# Side-chain replacements in a nanobody against a FeoA-like protein

The binder covers a patch formed by two helical stretches, a short piece of strand and neighbouring loops. This surface belongs to a ferrous iron transporter FeoA-like domain-containing protein from Verrucomicrobiota.

Target sequence: MQATLDQPTDASNWSKLNHFNRGEKVRVRHLQGQESFCNRLREMGFCELSEVQILNNNGAMLCQVCGAKVCLSRQVADSILVSPSSC

Starting nanobody (VHH): EVQLVESGGGLVQPGGSLRLSCAASGFTDLDGEYIGWVRRAPGKGEELVARLLPFSGETSYADSVKGRFTISADISKNTAYLQMNSLRVEDTAVYYCARRDVFDVGPDDDFDYWGQGTLVTVSS

The predicted pose of the binder on its target:
């Protein structure tokens, strides 16, 4: 839980979702793209601060978010900026 | 119903320029589309000439057209463009606009929707 210690000074440490691999957990920080594209991502569970578990990253990204498994192309995964989850 | 309509083809001399347009109807969101221009020359297979991901602005081009062709899109008009400069005789082909939903995972050259094509002839 970062609410009391969340400082925007660490925004430069945000990485693309595609940077992370099997077994890692990350938290959504920013969605890159136009409004309708980003809304589709939010409908799939990629809202700000959502936790994402990486299940596989061999070509396409397979992850779990909001209790569902989601498969994303590398290009779509590159639009999702995340930070490592401390837990 | 979803339709892609290409325009802007025609006869042009070597060294000339053309701008192809691809207007979409029935789509609600160009930003969520994987957009390509594919050409088919007589007696040859298909060549992916240019690709655009509007949500990020990422583009890629076939080596045969790099520096001469530019793909772009106007999301508000639901239209994609291919600017073709310094045209050569070997650019003669039928050019197809093609699209795929960026959330559909699959091969990069696998498109779901295709236009009818527009003929570009480069000849003196």

Numbering runs sequentially along each chain, not by an antibody scheme. The target's helices contribute S36, F37, R40, L41, M44, Q75, V76 and S79, its strand C71 and L72, and its loops G33, Q34, A60 and S73.

Nothing here is measured: every structure and every effect on binding is a model's prediction. Each step makes replacements in the binder and compares the variant with the reference, the best design so far, initially the starting nanobody.

## F103->V

Problem: Would the F103->V variant be a stronger or a weaker candidate for binding?

Solution: Weaker, the model predicts. In CDR3, F103 lies against target F37, R40, L41, M44 and V76. With valine there is no reliable pose, plausibly because it is too small to cover this largely hydrophobic patch.

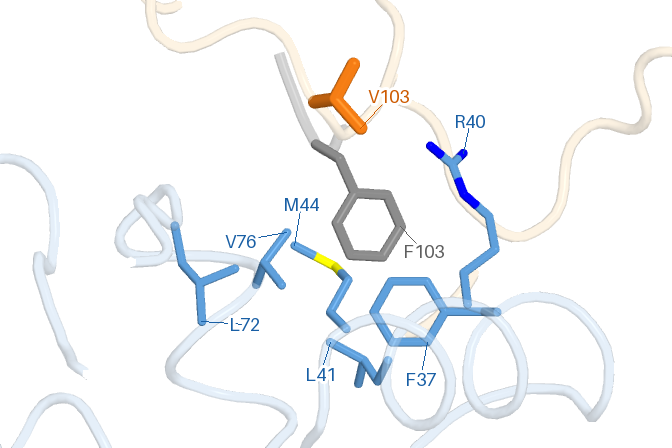
F103->V laid onto the reference pose, with the old side chain gray, the new one orange, and target F37, R40, L41, M44, L72 and V76 blue. Each close-up shows one of several predicted models, with close polar atoms joined by dashes; the description keeps to bonds found in a majority of the models.

## V105->A

Problem: What does V105->A do to affinity?

Solution: It lowers predicted affinity. V105 in CDR3 rests on target C71, L72 and S73. Alanine has two fewer methyl groups to offer the strand, which may be why the variant cannot be confidently placed.

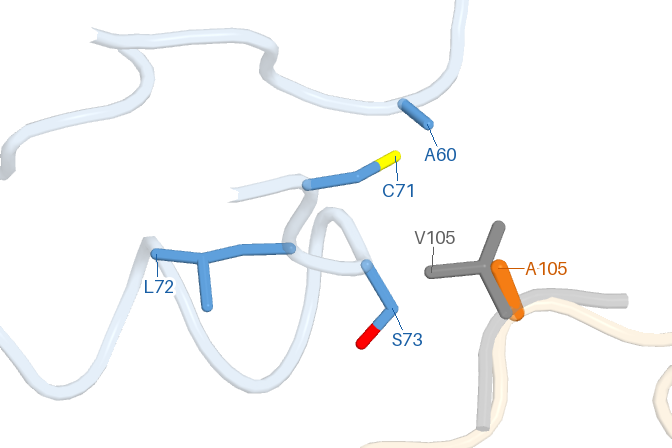
V105->A beside target A60, C71, L72 and S73.

## G32->V/S56->N

Problem: Is binding lost with G32->V/S56->N?

Solution: No, predicted binding improves, and both replacements enter the reference. In CDR1, G32 only grazes target R40, whereas valine settles against S36 and F37. Binder D31 also gains a hydrogen bond to the target's F37 backbone. In CDR2, S56 has no lasting contact, and asparagine just brushes target Q75. The added packing is a plausible cause, but neither replacement is tested alone.

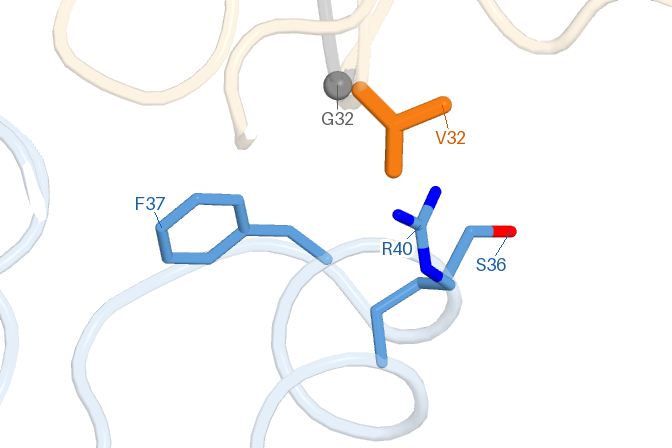
G32->V beside target S36, F37 and R40.

## V102->T/V105->K

Problem: What would you expect V102->T/V105->K to do to binding strength, if anything?

Solution: The expected result is much weaker binding. In CDR3, V102 contacts target F37 and V76, while V105 covers C71 through S73. The variant has no dependable pose. A hydroxyl and a charge probably suit these packing sites poorly, though their effects cannot be separated.

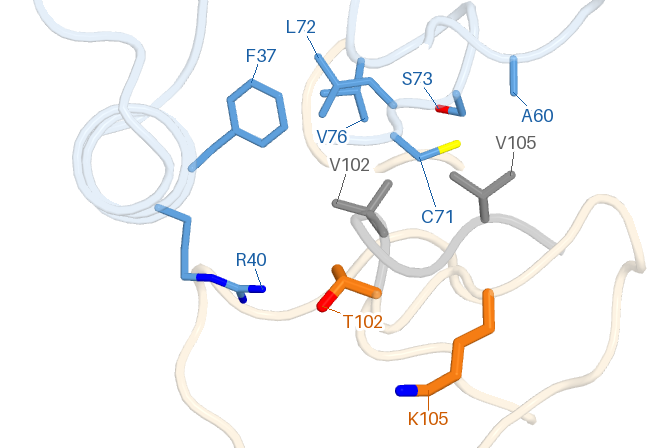
V102->T/V105->K laid onto the reference pose, near target F37, C71, L72, S73 and V76.

## V105->W

Problem: Does V105->W affect how the nanobody binds?

Solution: It seems to: modelled binding weakens greatly. Tryptophan keeps target C71 and reaches A60, but leaves L72 and S73. Binder Y34 gains a hydrogen bond to target Q75, while binder D29 loses its packing against S36 and D31 its bond to the F37 backbone. These scattered changes suggest that the bulky ring displaces the binder.

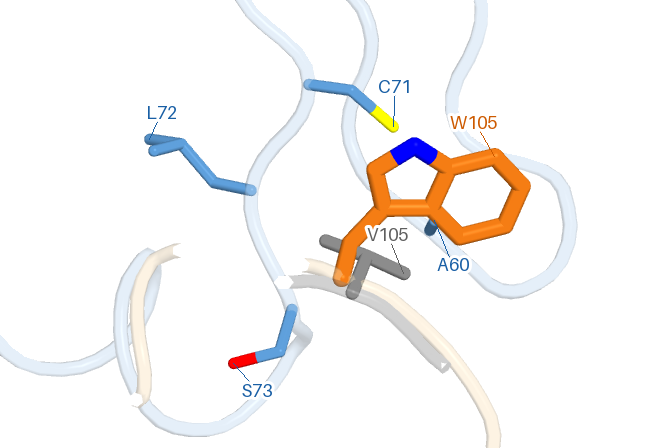
V105->W beside target A60, C71, L72 and S73.

## D101->N

Problem: Is D101->N likely to strengthen binding?

Solution: No, it is predicted to weaken it. D101 in CDR3 forms a salt bridge with target R40, whereas neutral asparagine finds no stable partner. Binder D31 also switches its hydrogen bond from target F37 to S36, and binder V32 leaves S36. Since the side chain's size hardly changes, charge probably matters here.

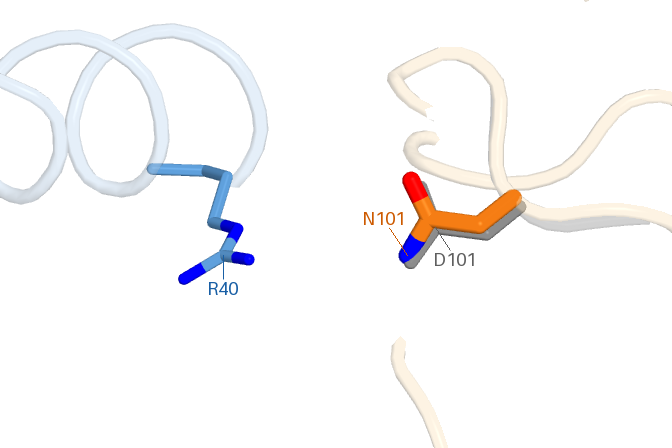
D101->N beside target R40.

## E58->L

Problem: Would E58->L make a stronger or a weaker candidate?

Solution: A weaker one, by prediction. E58 in CDR2 pairs with target R74, while leucine leans against Q75. That packing apparently does not repay the lost salt bridge.

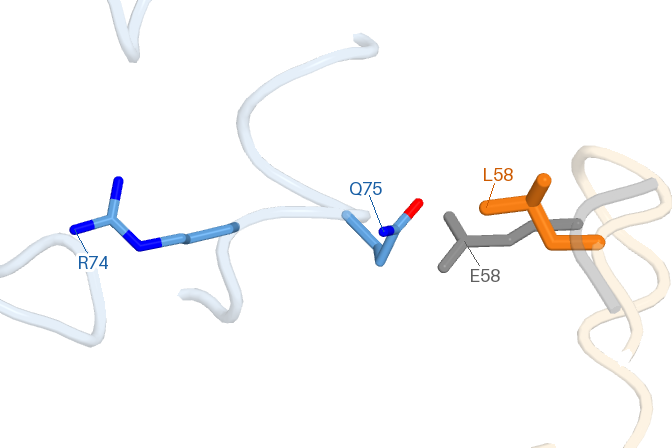
E58->L beside target R74 and Q75.

## F103->W

Problem: What does F103->W do to affinity for the target?

Solution: It sharply lowers computed affinity. Phenylalanine fits among target F37, R40, L41, M44 and V76, but tryptophan yields no trustworthy pose. Since valine also fares worse, the site appears to select for size and shape as well as hydrophobicity.

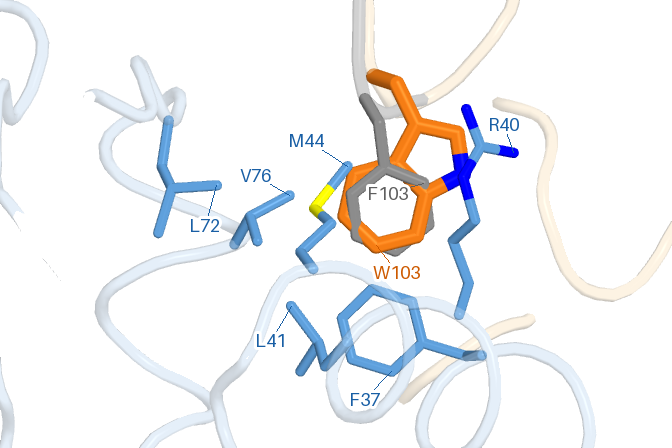
F103->W among target F37, R40, L41, M44, L72 and V76.

## V102->I

Problem: Is binding lost with V102->I?

Solution: Yes, predicted binding declines. Isoleucine keeps target F37 but loses V76 despite its extra carbon. Binder D31 gains a hydrogen bond to target S36 and stops packing against Q34, while binder V32 loses S36. The longer side chain may disturb a close fit.

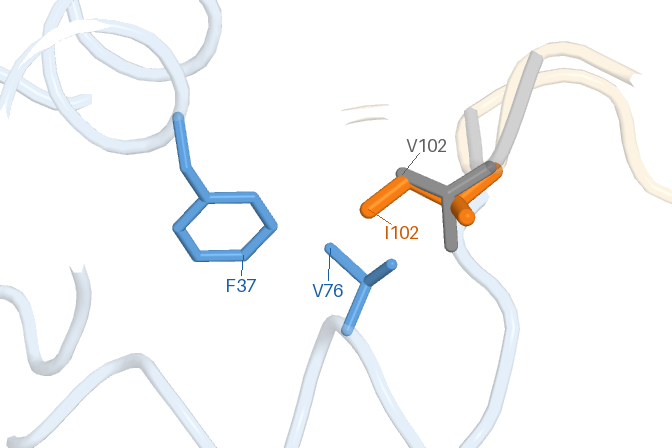
V102->I beside target F37 and V76.

## V32->M

Problem: What would you expect V32->M to do to binding strength?

Solution: Probably weaken it, according to the model. Methionine retains target F37 but trades S36 for R40. Binder D29 no longer rests on target S36, and binder D31 loses its bond to the F37 backbone. Compact valine may seat CDR1 better.

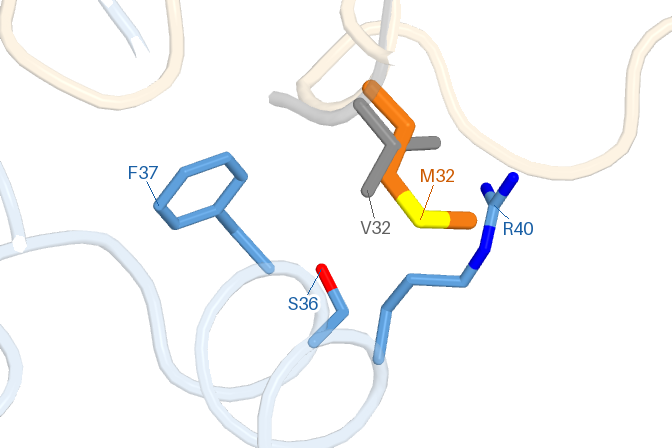
V32->M beside target S36, F37 and R40.

## V32->D

Problem: Does V32->D affect binding?

Solution: It appears to: computed binding weakens. Aspartate forms a salt bridge with target R40 but gives up valine's packing against S36 and F37. Binder D29 and D31 lose the same contacts as with methionine. The new ion pair seemingly cannot offset these losses.

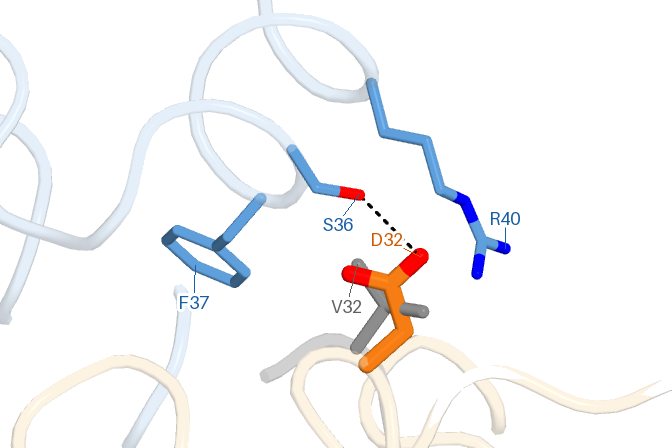
V32->D beside target S36, F37 and R40.

## D104->R

Problem: Is D104->R likely to strengthen binding?

Solution: Yes, that is the prediction, and R104 joins the reference. Neither residue at this CDR3 position touches the target consistently, so contacts do not explain the gain. Reversing a charge in this acidic loop might influence its shape, but that is conjecture.

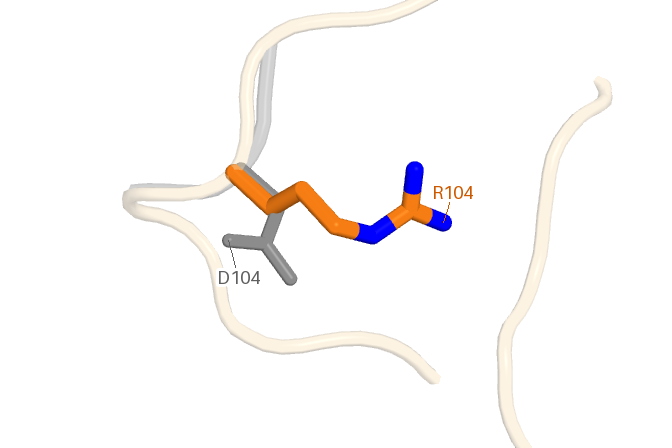
D104->R, with no target residue close enough to be drawn.

## D31->N/V105->A

Problem: Would D31->N/V105->A make a stronger or a weaker candidate?

Solution: Weaker, as modelled. In the current reference, D31 in CDR1 hydrogen-bonds to target S36; asparagine instead bonds to and packs against Q34. Alanine only skims target C71, L72 and S73, which valine covers. The decline is consistent with the earlier result for V105->A alone.

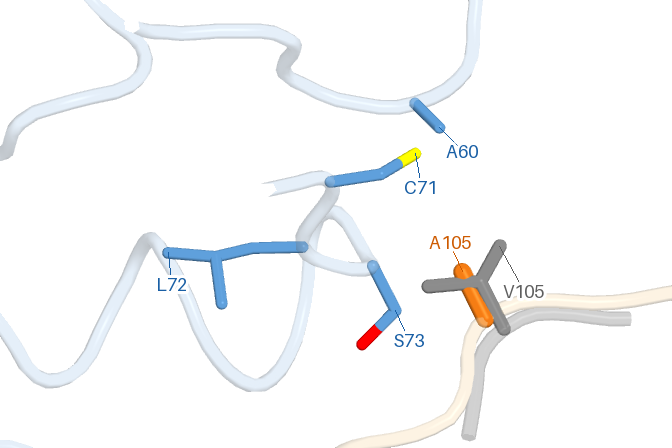
V105->A beside target A60, C71, L72 and S73.

## F55->S/V102->I

Problem: What does F55->S/V102->I do to affinity?

Solution: It lowers predicted affinity greatly. F55 in CDR2 spans target F37, Q75, V76 and S79, and binder V102 also meets F37. The variant cannot be placed with confidence. Losing the ring is probably costly, but V102->I is unfavorable by itself, so serine cannot take all the blame.

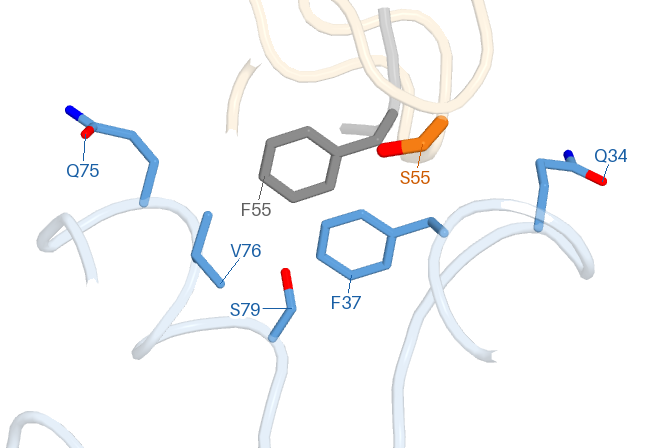
F55->S beside target Q34, F37, Q75, V76 and S79.

## L53->S

Problem: Is binding lost with L53->S?

Solution: Yes, modelled binding declines. L53 in CDR2 lies against target Q75, a contact that serine seems too short to maintain. Binder V102 gains contact with target V76, apparently without compensating.

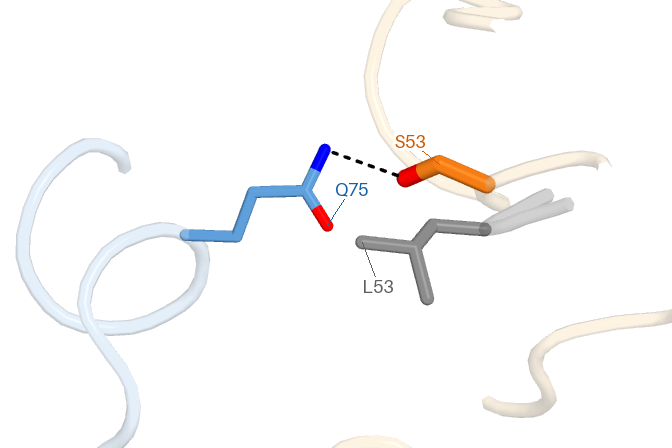
L53->S beside target Q75.

## D31->N/D101->E

Problem: What would you expect D31->N/D101->E to do to binding strength, if anything?

Solution: Probably nothing: predicted binding is about the same, and the reference stays. N31 again exchanges target S36 for Q34, glutamate preserves the salt bridge with target R40, and binder V102 picks up V76. A neutral pair can hide opposing effects.

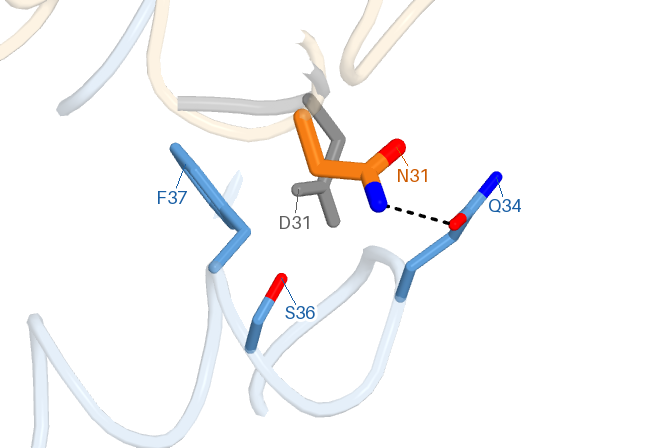
D31->N beside target Q34, S36 and F37.

## D31->N

Problem: Does D31->N alone affect binding?

Solution: It seems to: predicted binding improves, and N31 enters the reference. A hydrogen bond to target S36 gives way to both a hydrogen bond and packing with Q34. Asparagine can donate as well as accept hydrogen bonds, which may suit this partner. By inference, V105->A and D101->E each mask the benefit in the paired steps.

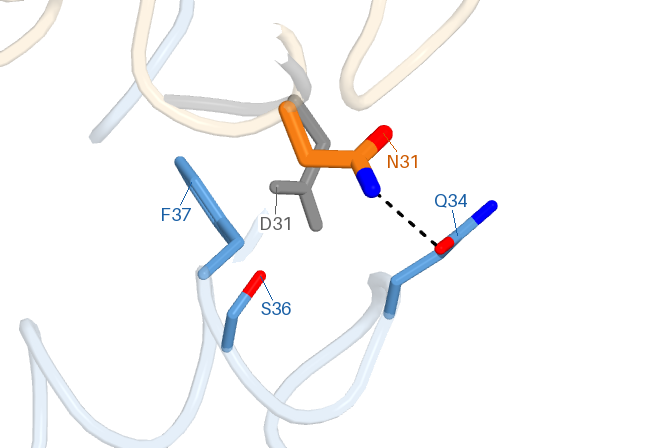
D31->N beside target Q34, S36 and F37.

## F55->Y

Problem: Is F55->Y likely to strengthen binding?

Solution: No, it is expected to weaken it. Tyrosine keeps target F37 and adds a hydrogen bond to the Q75 backbone, but loses packing against Q75 and V76. Accommodating the hydroxyl may pull the ring out of position.

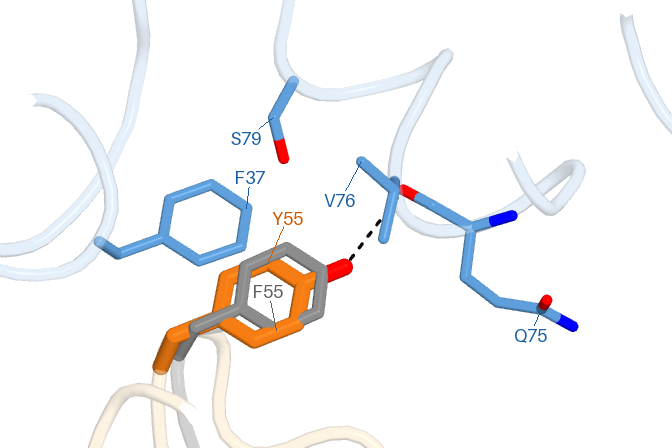
F55->Y beside target F37, Q75, V76 and S79.

## What this target wants from a binder

The best design in the series carries G32->V, S56->N, D104->R and D31->N. Its predicted binding ranks far above that of the start, with moderate confidence in the modelled interface.

Final sequence: EVQLVESGGGLVQPGGSLRLSCAASGFTDLNVEYIGWVRRAPGKGEELVARLLPFNGETSYADSVKGRFTISADISKNTAYLQMNSLRVEDTAVYYCARRDVFRVGPDDDFDYWGQGTLVTVSS

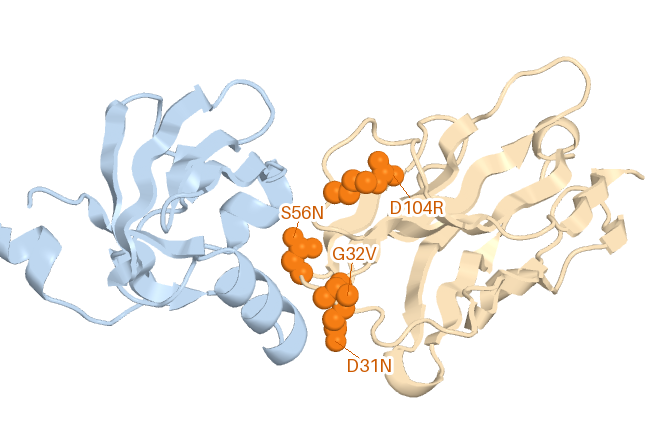
The final complex, with the target pale blue, the binder pale orange and side chains that differ from the start as orange spheres.

The predictions favor a closely fitted hydrophobic core: binder F103 against target F37, R40, L41, M44 and V76, supported by binder F55 and V102 around F37. They also favor binder V105 on the strand and L53 against target Q75.

Around that core, they prefer acidic binder residues facing the target's arginines, D101 at R40 and E58 at R74. In CDR1 they favor compact V32 against target F37 and N31 against Q34. Arginine outranks aspartate at binder position 104, for reasons the contacts leave open.

They argue against shrinking or enlarging the core side chains, adding polar groups to them, removing the charges at binder positions 58 and 101, and giving up established packing for a new hydrogen bond or salt bridge.